Variants of a 68-residue minibinder against an IscR family regulator

The target is a DNA-binding transcriptional regulator of the IscR family, from the Terrabacteria group; the sequence may be one domain of it.

Target sequence: MTSEFSIAIHTLVFLNHKKDCQTSEKIAQNVCTNPVRIRKILTKLKKAGFVATKEGIDGGCHFIAEPDAVTLEMVAHALGETPVHVSKRTGSIDMDCQIASGMGDVMDDIYAQLNQACFERLSEMTITDIDALIFPNNVL

Starting binder sequence: NRRRFSYRALRVHYQFLKAELRQLLRRFKRYRRRGGRNSRFARFYKKRIKRLKRRLRNVRRQLRALNQ

This is the structural model for those sequences.
């Protein structure tokens, strides 16, 4: 998981609160990153169907999906990211020792199970859920 | 309050879920052929495959409803 994931979620929450189109410059100011990076992320979010662009003087980007239907799993998929980075294999398939020749496949299964568990948890969190964490309706 | 999904977003999501299912089926198949299909590792895949098949059915229904 890279900083692209957090930037994309921040961008979607920001756009979800705005009624009009927002430029990449305005988004970058809120996220505290550069507009070139925002435009690259917006391209992926547009391809995934979460945002649309409008041309012209009042142009920019706006959120077009339903925020309580956009899961963090969908955001990760749009960015082409996996939660757990798979490290270099140990041992070698060509070795006679069953440990040395077998552990690579075992570790691959462990990483695959961790990634599946992470995707399942991400499927339970929506842009609406993140918005609610920032804007809680609490009375003390 | 009834929610509507963008057809494009839901279709992209559907394709990713299909790819995930193919990966889980491939990993589970190894346990079927070599034994251990009741192991904790194999049961993890079996449980996730069942859940993912349900999710795919739900998404397919939503896609069909939006395509009408």
């Amino acid at each position: 998981m890279t900083s692209e994931f957090s930037i994309a979620i921040h961008t979607l929450v920001f756009l979800n609160h705005k009624k009009d189109c927002q430029t990449s410059e305005k988004i970058a100011q809120n996220v505290c990153t550069n507009p070139v990076r925002i435009r690259k992320i917006l391209t992926k979010l547009k391809k995934a169907g979460f945002v649309a662009t409008k041309e012209g003087i009042d142009g920019g980007c706006h959120f077009i999906a339903e925020p309580d239907a956009v899961t963090l799993e969908m955001v990760a998929h749009a960015l082409g990211e996996t939660p757990v980075h798979v490290s270099k294999r140990t041992g070698s398939i060509d070795m006679d020792c069953q440990i040395a020749s077998g552990m690579g496949d075992v570790m691959d299964d462990i990483y695959a199970q961790l990634n599946q568990a992470c995707f399942e948890r991400l499927s339970e969190m929506t842009i609406t859920d993140i918005d609610a964490l920032i804007f809680p309706n609490n009375v003390l | 309050n009834r929610r509507r999904f963008s057809y494009r977003a839901l279709r992209v999501h559907y394709q990713f879920l299909k790819a995930e299912l193919r990966q889980l089926l491939r990993r589970f198949k190894r346990y079927r052929r070599r034994g251990g299909r009741n192991s904790r590792f194999a049961r993890f895949y079996k449980k996730r495959i069942k859940r993912l098949k349900r999710r795919l059915r739900n998404v397919r229904r939503q896609l069909r409803a939006l395509n009408q």

All structures and binding effects described here are computed predictions, not laboratory measurements.

1. The first variant carries two swaps in helix 1 of the binder: serine 6 to methionine and histidine 13 to phenylalanine. The modelled interface deteriorates sharply. In the starting design, Ser6 has no lasting contact with the target, while His13 rests on the target's Met74. With both swaps in place, the model finds no reliable placement for the binder, so the new side chains cannot be read individually. The starting design remains the reference.

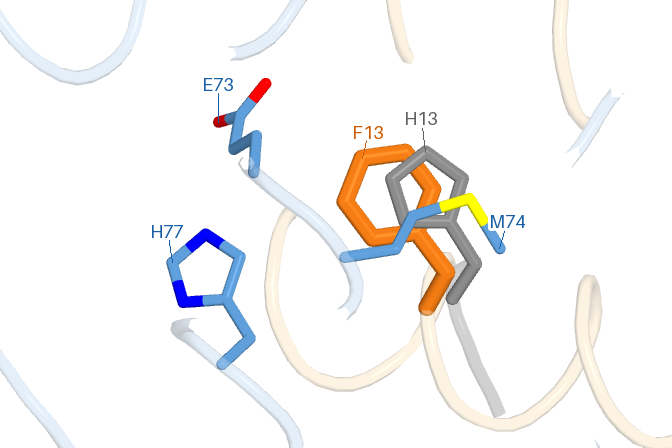
Close-up of histidine 13 to phenylalanine, with the old side chain gray, the new one orange and the target's Glu73, Met74 and His77 blue. Each close-up shows one of several predicted models, with close polar atoms joined by dashes; a bond that most other predictions lack is treated as absent in the text.

2. Here glutamate 20 becomes aspartate in helix 1 and phenylalanine 41 becomes methionine in helix 2. The pair is predicted to diminish binding. Asp20 still sits near the like-charged Glu73 of the target, though it gains a hydrogen bond to His77. Phe41 had lain against the target's Asp109, Ile110 and Gln113, with its backbone hydrogen-bonded to Gln113; Met41 keeps only a light touch on Gln113. Losing the broad aromatic ring is a plausible cause, but the swaps were not separated. The reference is unchanged.

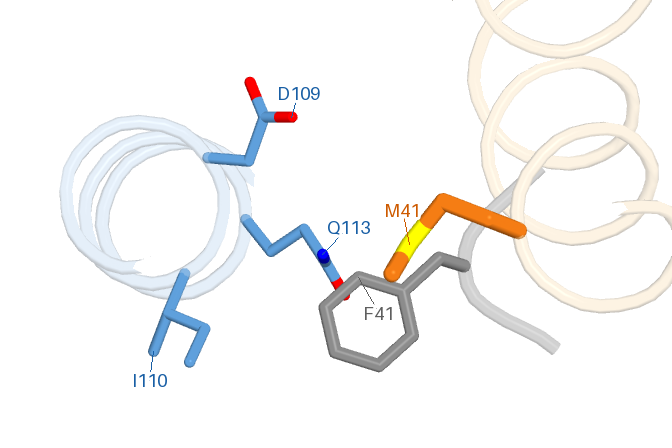
Close-up of phenylalanine 41 to methionine, with the target's Asp109, Ile110 and Gln113 drawn.

3. This variant combines two helix 2 swaps, phenylalanine 41 to isoleucine and arginine 51 to serine. A large predicted loss follows. Phe41 covers Asp109, Ile110 and Gln113 in the reference, and Arg51 forms a salt bridge with the target's Glu120. Isoleucine has no aromatic ring and serine has no charge, which may explain the loss, but the model no longer places the binder dependably. The starting design is kept.

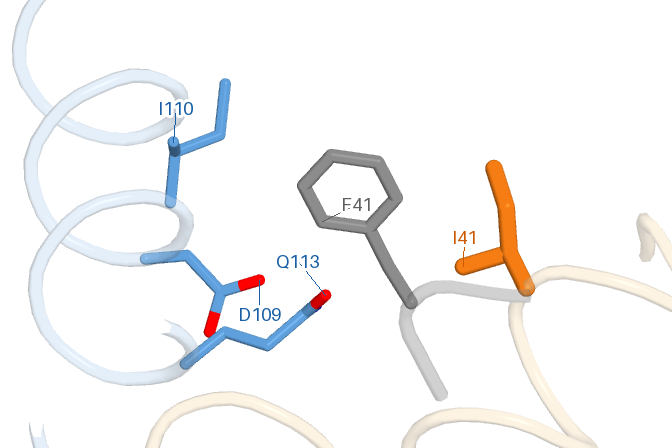
Close-up of phenylalanine 41 to isoleucine, with the target's Asp109, Ile110 and Gln113 drawn.

4. Arginine 4 to tyrosine, in helix 1, is paired with phenylalanine 44 to tyrosine, in helix 2. The variant is predicted to diminish binding. Position 4 has no lasting target contact before or after. Tyr44 gains a hydrogen bond to the backbone of the target's Gln113 but gives up Phe44's contact with Gln116. Elsewhere, the binder's Arg8 leaves Gly49 and Phe41 loses its hold on Gln113. The added polar group apparently does not repay those losses. The reference stands.

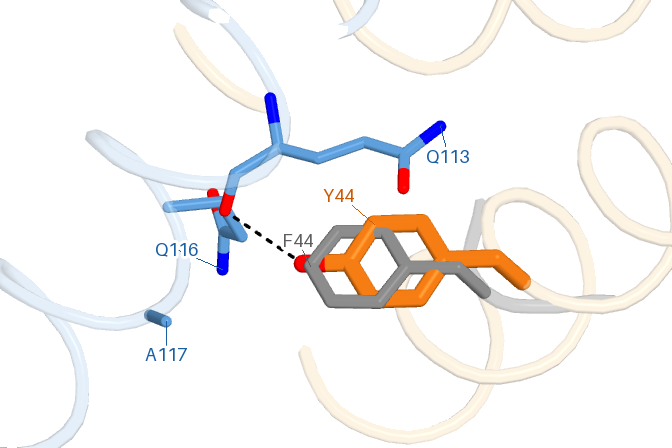
Close-up of phenylalanine 44 to tyrosine, with the target's Gln113, Gln116 and Ala117 drawn.

5. Histidine 13 to phenylalanine returns, this time with phenylalanine 44 to histidine. The modelled interface deteriorates by a wide margin. The reference has His13 against the target's Met74 and Phe44 against Gln113 and Gln116, whereas the variant has no trustworthy pose. Histidine is more polar than phenylalanine and may suit position 44 less well, but the pairing hides each swap's share. The starting design still leads.

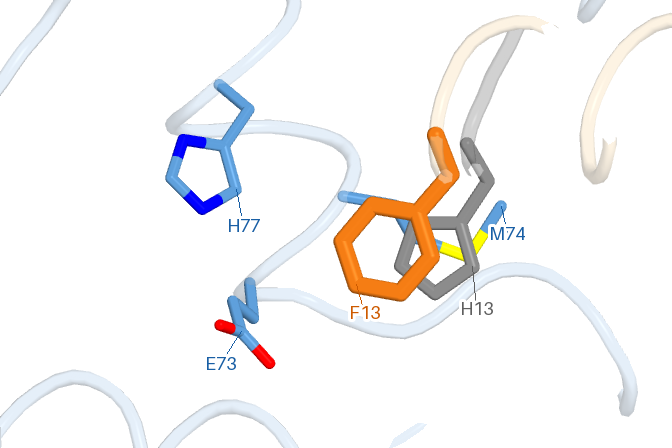
Close-up of histidine 13 to phenylalanine, with the target's Glu73, Met74 and His77 drawn.

6. Two helix 1 positions change: alanine 9 to serine and leucine 17 to tyrosine. Together they bring a large predicted loss. Ala9 sits against the target's Phe50, and Leu17 only grazes Glu73. A polar hydroxyl facing an aromatic ring could be unfavorable at position 9, but the variant has no dependable pose to confirm it, and the effect of Tyr17 is equally unclear. The reference does not move.

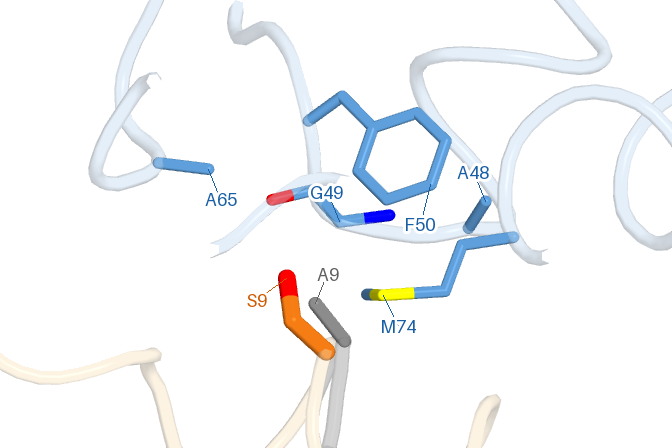
Close-up of alanine 9 to serine, laid onto the earlier design's pose, with the target's Ala48, Gly49, Phe50, Ala65 and Met74 drawn.

7. Neighboring residues in helix 1 are exchanged, arginine 8 to phenylalanine and alanine 9 to leucine. Predicted binding falls steeply. In the reference, Arg8 lies against the target's Gly49 and Ala9 against Phe50. Both replacements are hydrophobic, and Leu9 is much bulkier than alanine, so crowding is possible. With no reliable placement, that remains a guess. The starting design is retained.

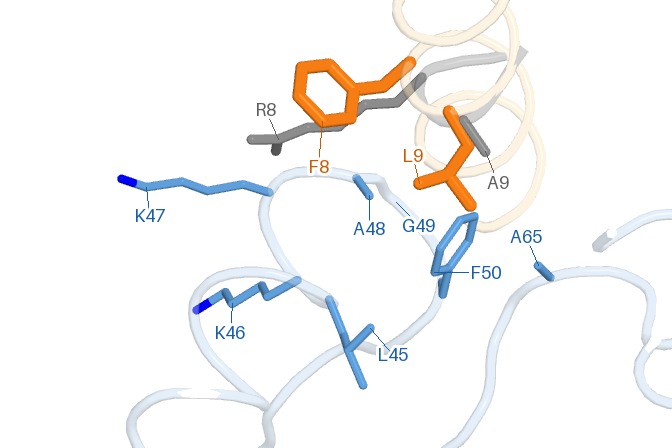
Close-up of alanine 9 to leucine and arginine 8 to phenylalanine, laid onto the earlier design's pose, with the target's Leu45, Lys46, Lys47, Ala48, Gly49, Phe50 and Ala65 drawn.

8. Alanine 9 to proline is combined with histidine 13 to phenylalanine, both in helix 1. The modelled interface improves, and this variant becomes the reference. Pro9 touches the target's Gly49 as well as Phe50, while Phe13 reaches Glu73, Met74 and His77 where His13 met only Met74. The binder also shifts: Tyr31 now hydrogen-bonds to Asp105, and Arg27 gives up its salt bridge with Asp109. Wider nonpolar contact probably helps, though the gain belongs to the pair.

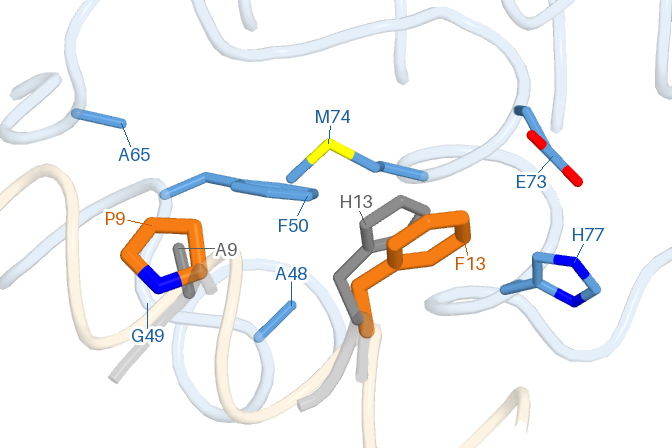
Close-up of alanine 9 to proline and histidine 13 to phenylalanine, with the target's Ala48, Gly49, Phe50, Ala65, Glu73, Met74 and His77 drawn.

9. On the new reference, arginine 2, in the leading loop, becomes leucine, and arginine 8, in helix 1, becomes alanine. This is a large predicted loss. Arg2 had a salt bridge with the target's Glu66; Leu2 still touches that residue but cannot pair with its charge. Arg8 had hydrogen-bonded to the backbone of Lys46 and covered Gly49, whereas Ala8 merely brushes Ala48. The short, nonpolar alanine cannot replace those contacts, although the two effects are not separated. The reference from the proline 9 and phenylalanine 13 pair stays.

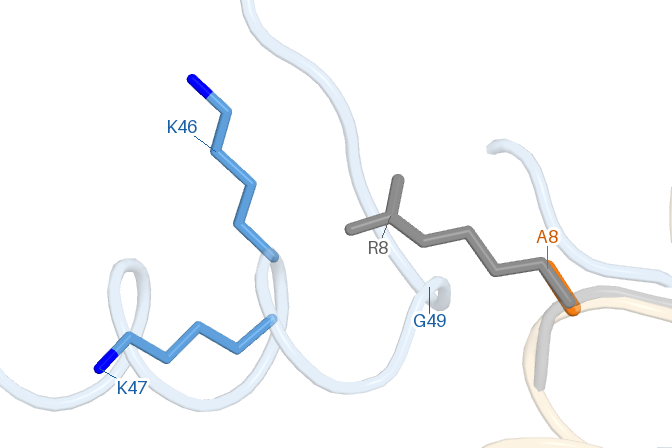
Close-up of arginine 8 to alanine, with the target's Lys46, Lys47 and Gly49 drawn.

10. Two helix 1 aromatics are swapped, phenylalanine 5 to proline and phenylalanine 16 to histidine. The change is predicted to boost binding, and both swaps are carried forward. Pro5 moves from the target's Ile64 to Ala65 and Glu66. His16 keeps contact with His77 but loses Ala78, and Arg2 releases Glu66 altogether. The contacts do not readily explain a gain, since several disappear, and neither swap can claim it alone.

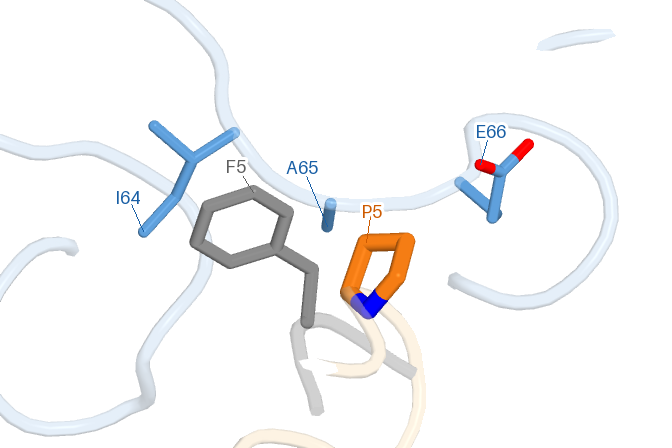
Close-up of phenylalanine 5 to proline, with the target's Ile64, Ala65 and Glu66 drawn.

11. Phenylalanine 13 to leucine and tyrosine 31 to phenylalanine are tried together in helix 1. Predicted binding drops heavily. Leu13 holds only the target's Met74, losing Glu73 and His77. Phe31 has no lasting target contact, where Tyr31 had hydrogen-bonded to Asp105. Removing the tyrosine hydroxyl takes away that polar link, a likely contributor alongside the smaller side chain at 13. The reference is still the variant with Pro5 and His16.

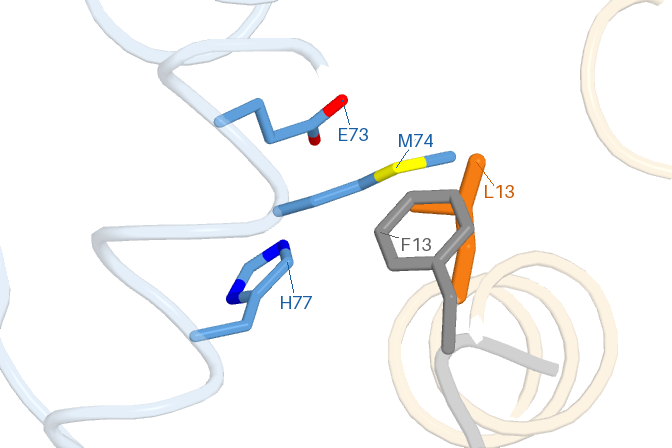
Close-up of phenylalanine 13 to leucine, with the target's Glu73, Met74 and His77 drawn.

12. Arginine 8 to glutamate, in helix 1, accompanies arginine 48 to lysine, in helix 2. The result is a predicted loss. Glu8 still lies against the target's Gly49 but lacks Arg8's hydrogen bond to the backbone of Lys47. Lys48 loses the salt bridge with Asp109 and only skims Ala112 and Gln116. Both positions surrender a polar contact, so the pair alone cannot say which matters more. The reference is untouched.

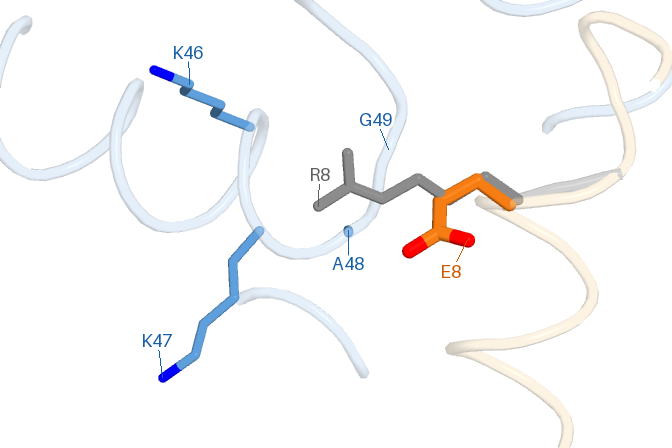
Close-up of arginine 8 to glutamate, with the target's Lys46, Lys47, Ala48 and Gly49 drawn.

13. A single swap, phenylalanine 41 to tryptophan, is made in helix 2. The modelled interface deteriorates markedly. Phe41 touches the target's Asp105, Val106 and Asp109; Trp41 touches Asp109 and Ile110 instead. Around it, Tyr31 trades its hydrogen bond with Asp105 for one with Asp109, and Arg27 gains a salt bridge there. The larger ring probably does not fit the same space, and the new polar contacts do not compensate. Phe41 stays in the reference.

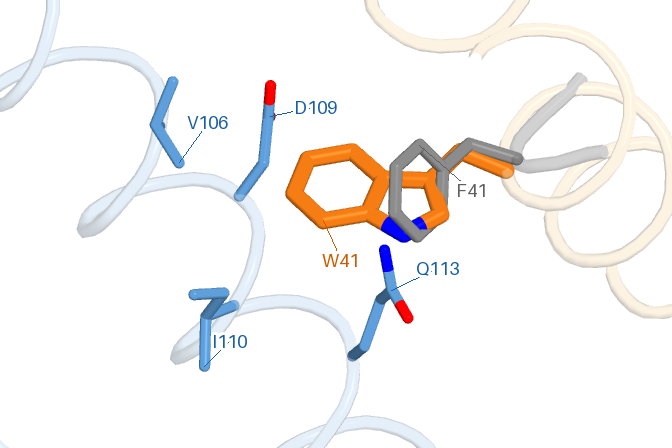
Close-up of phenylalanine 41 to tryptophan, with the old binder laid onto the new pose and the target's Val106, Asp109, Ile110 and Gln113 drawn.

14. Arginine 48 to lysine is now tested alone. It is predicted to diminish binding. The salt bridge with the target's Asp109 goes, leaving light contact with Ala112 and Gln116, and Arg51 also loses its place against Gln116. Lysine carries the same positive charge, so charge alone is apparently not enough here. This swap is costly without any change at position 8. Arg48 is kept.

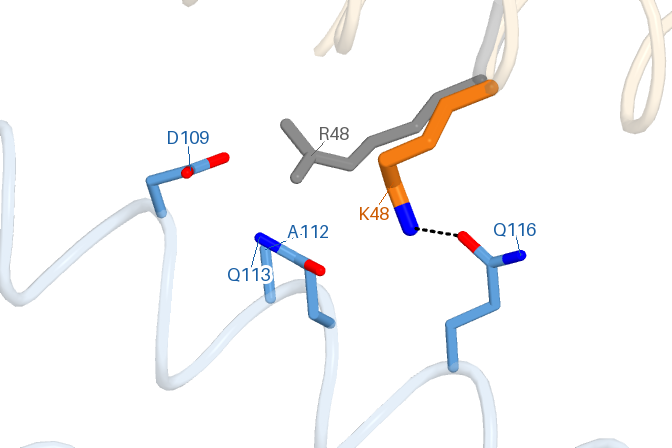
Close-up of arginine 48 to lysine, with the target's Asp109, Ala112, Gln113 and Gln116 drawn.

15. Serine 6 to methionine, in helix 1, is made by itself on the current reference. It brings a predicted gain and becomes part of the reference. Ser6 only skims the target's Glu66 and Ala69, whereas Met6 lies firmly against both and adds Val70. A longer, nonpolar side chain plausibly suits this largely nonpolar patch.

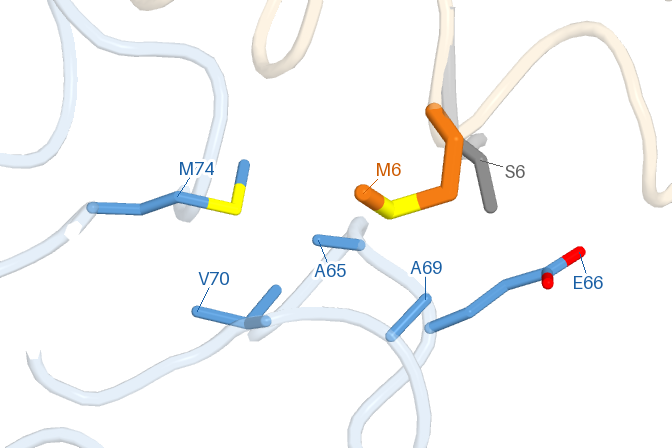
Close-up of serine 6 to methionine, with the target's Ala65, Glu66, Ala69, Val70 and Met74 drawn.

16. Proline 9 to histidine, in helix 1, is joined by phenylalanine 41 to histidine, in helix 2. The predicted loss is large. Pro9 had covered the target's Gly49 and Phe50, and Phe41 had covered Asp105, Val106 and Asp109. Histidine is more polar than either original residue, which may weaken both contacts, but the model offers no dependable pose to show how. The reference with Met6 remains.

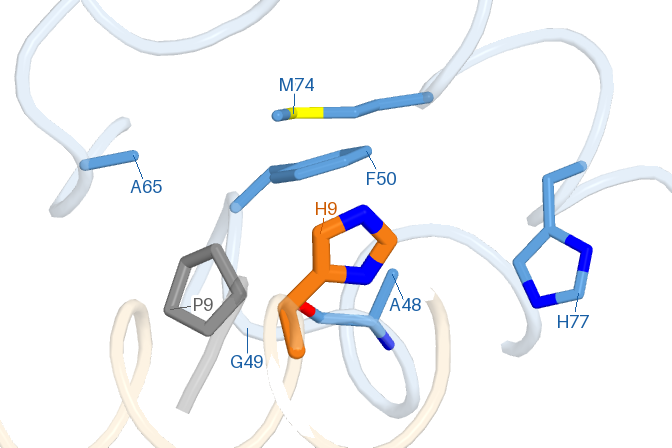
Close-up of proline 9 to histidine, with the target's Ala48, Gly49, Phe50, Ala65, Met74 and His77 drawn.

17. Methionine 6 to alanine and arginine 11 to glycine both fall in helix 1. Predicted binding declines strongly. Ala6 keeps the target's Glu66 but is too short to hold Ala69 and Val70 as Met6 did. Position 11 has no lasting contact in either version. His16 also loses its hydrogen bond to the backbone of His77, and Arg37 its hydrogen bond to Ser101. How much glycine contributes is unresolved. The reference holds.

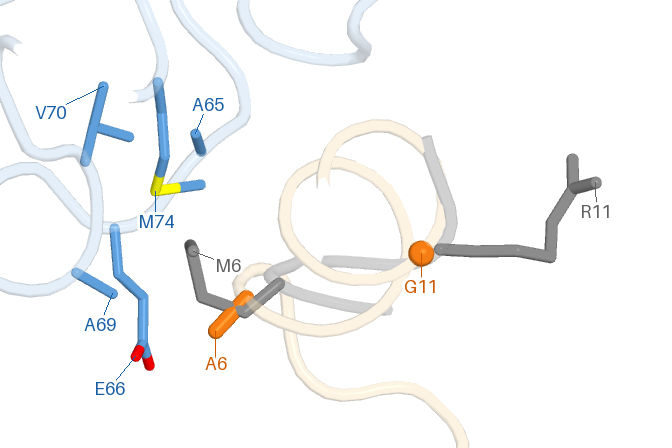
Close-up of methionine 6 to alanine and arginine 11 to glycine, with the target's Ala65, Glu66, Ala69, Val70 and Met74 drawn.

18. Proline 5 to leucine is paired with arginine 8 to asparagine, again in helix 1. The modelled interface deteriorates severely. Leu5 makes only faint contact with the target's Ile64, Ala65 and Glu66, where Pro5 sat firmly on the latter two. Asn8 brushes Ala48 and loses both the hydrogen bond to the Lys47 backbone and the contact with Gly49. Asparagine is shorter than arginine, a probable factor at position 8. The reference is not replaced.

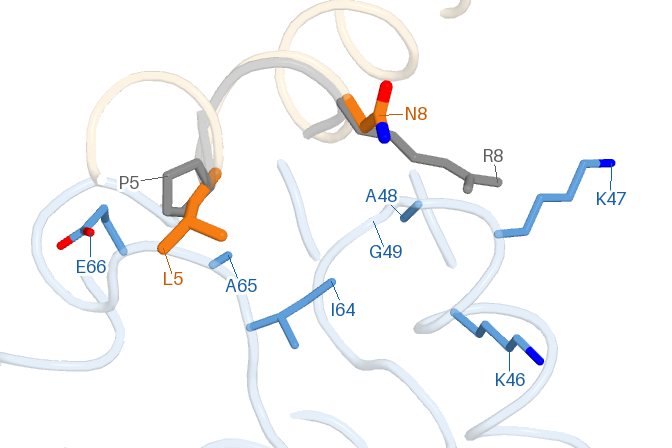
Close-up of proline 5 to leucine and arginine 8 to asparagine, with the target's Lys46, Lys47, Ala48, Gly49, Ile64, Ala65 and Glu66 drawn.

The best design overall is therefore the one completed by serine 6 to methionine. It carries Pro5, Met6, Pro9, Phe13 and His16, and is predicted to bind far better than the starting design.

Final binder sequence: NRRRPMYRPLRVFYQHLKAELRQLLRRFKRYRRRGGRNSRFARFYKKRIKRLKRRLRNVRRQLRALNQ

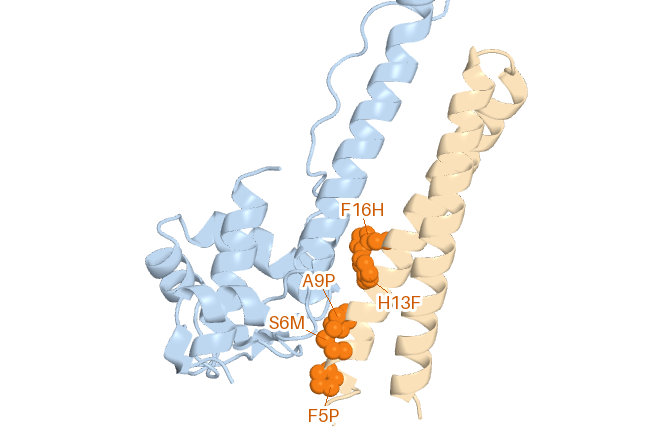
The whole final complex, with the target pale blue, the binder pale orange and the side chains that differ from the start shown as orange spheres.

What this target wants from a binder, as far as the predictions go, is a nonpolar strip along helix 1 flanked by well-placed polar contacts. Position 6 favors a long nonpolar side chain against Glu66, Ala69 and Val70; methionine's gain there was isolated, though only on the improved background. Proline at 9 and phenylalanine at 13 are favored together, against Gly49 and Phe50 and against Glu73, Met74 and His77. Phenylalanine 13 appeared in losing pairs before proline 9 was present, so its value may depend on its surroundings. Proline 5 and histidine 16 are likewise supported only as a pair.

Position 8 favors arginine, which reaches the Lys46–Gly49 stretch; phenylalanine, alanine, glutamate and asparagine all appeared in losing pairs. In helix 2, phenylalanine is favored at 41, where methionine, isoleucine, tryptophan and histidine all accompanied losses and tryptophan did so alone. Arginine is favored at 48 to pair with Asp109, since lysine alone lost ground. Tyrosine 31, bonded to Asp105, and phenylalanine 44 also look worth keeping, though their replacements were tested only in pairs.

The predictions advise against resizing the ring at 41, treating lysine as equivalent to arginine at 48, or shortening the side chains at 6 and 8. They also caution against counting contacts: some variants gained hydrogen bonds and still lost ground.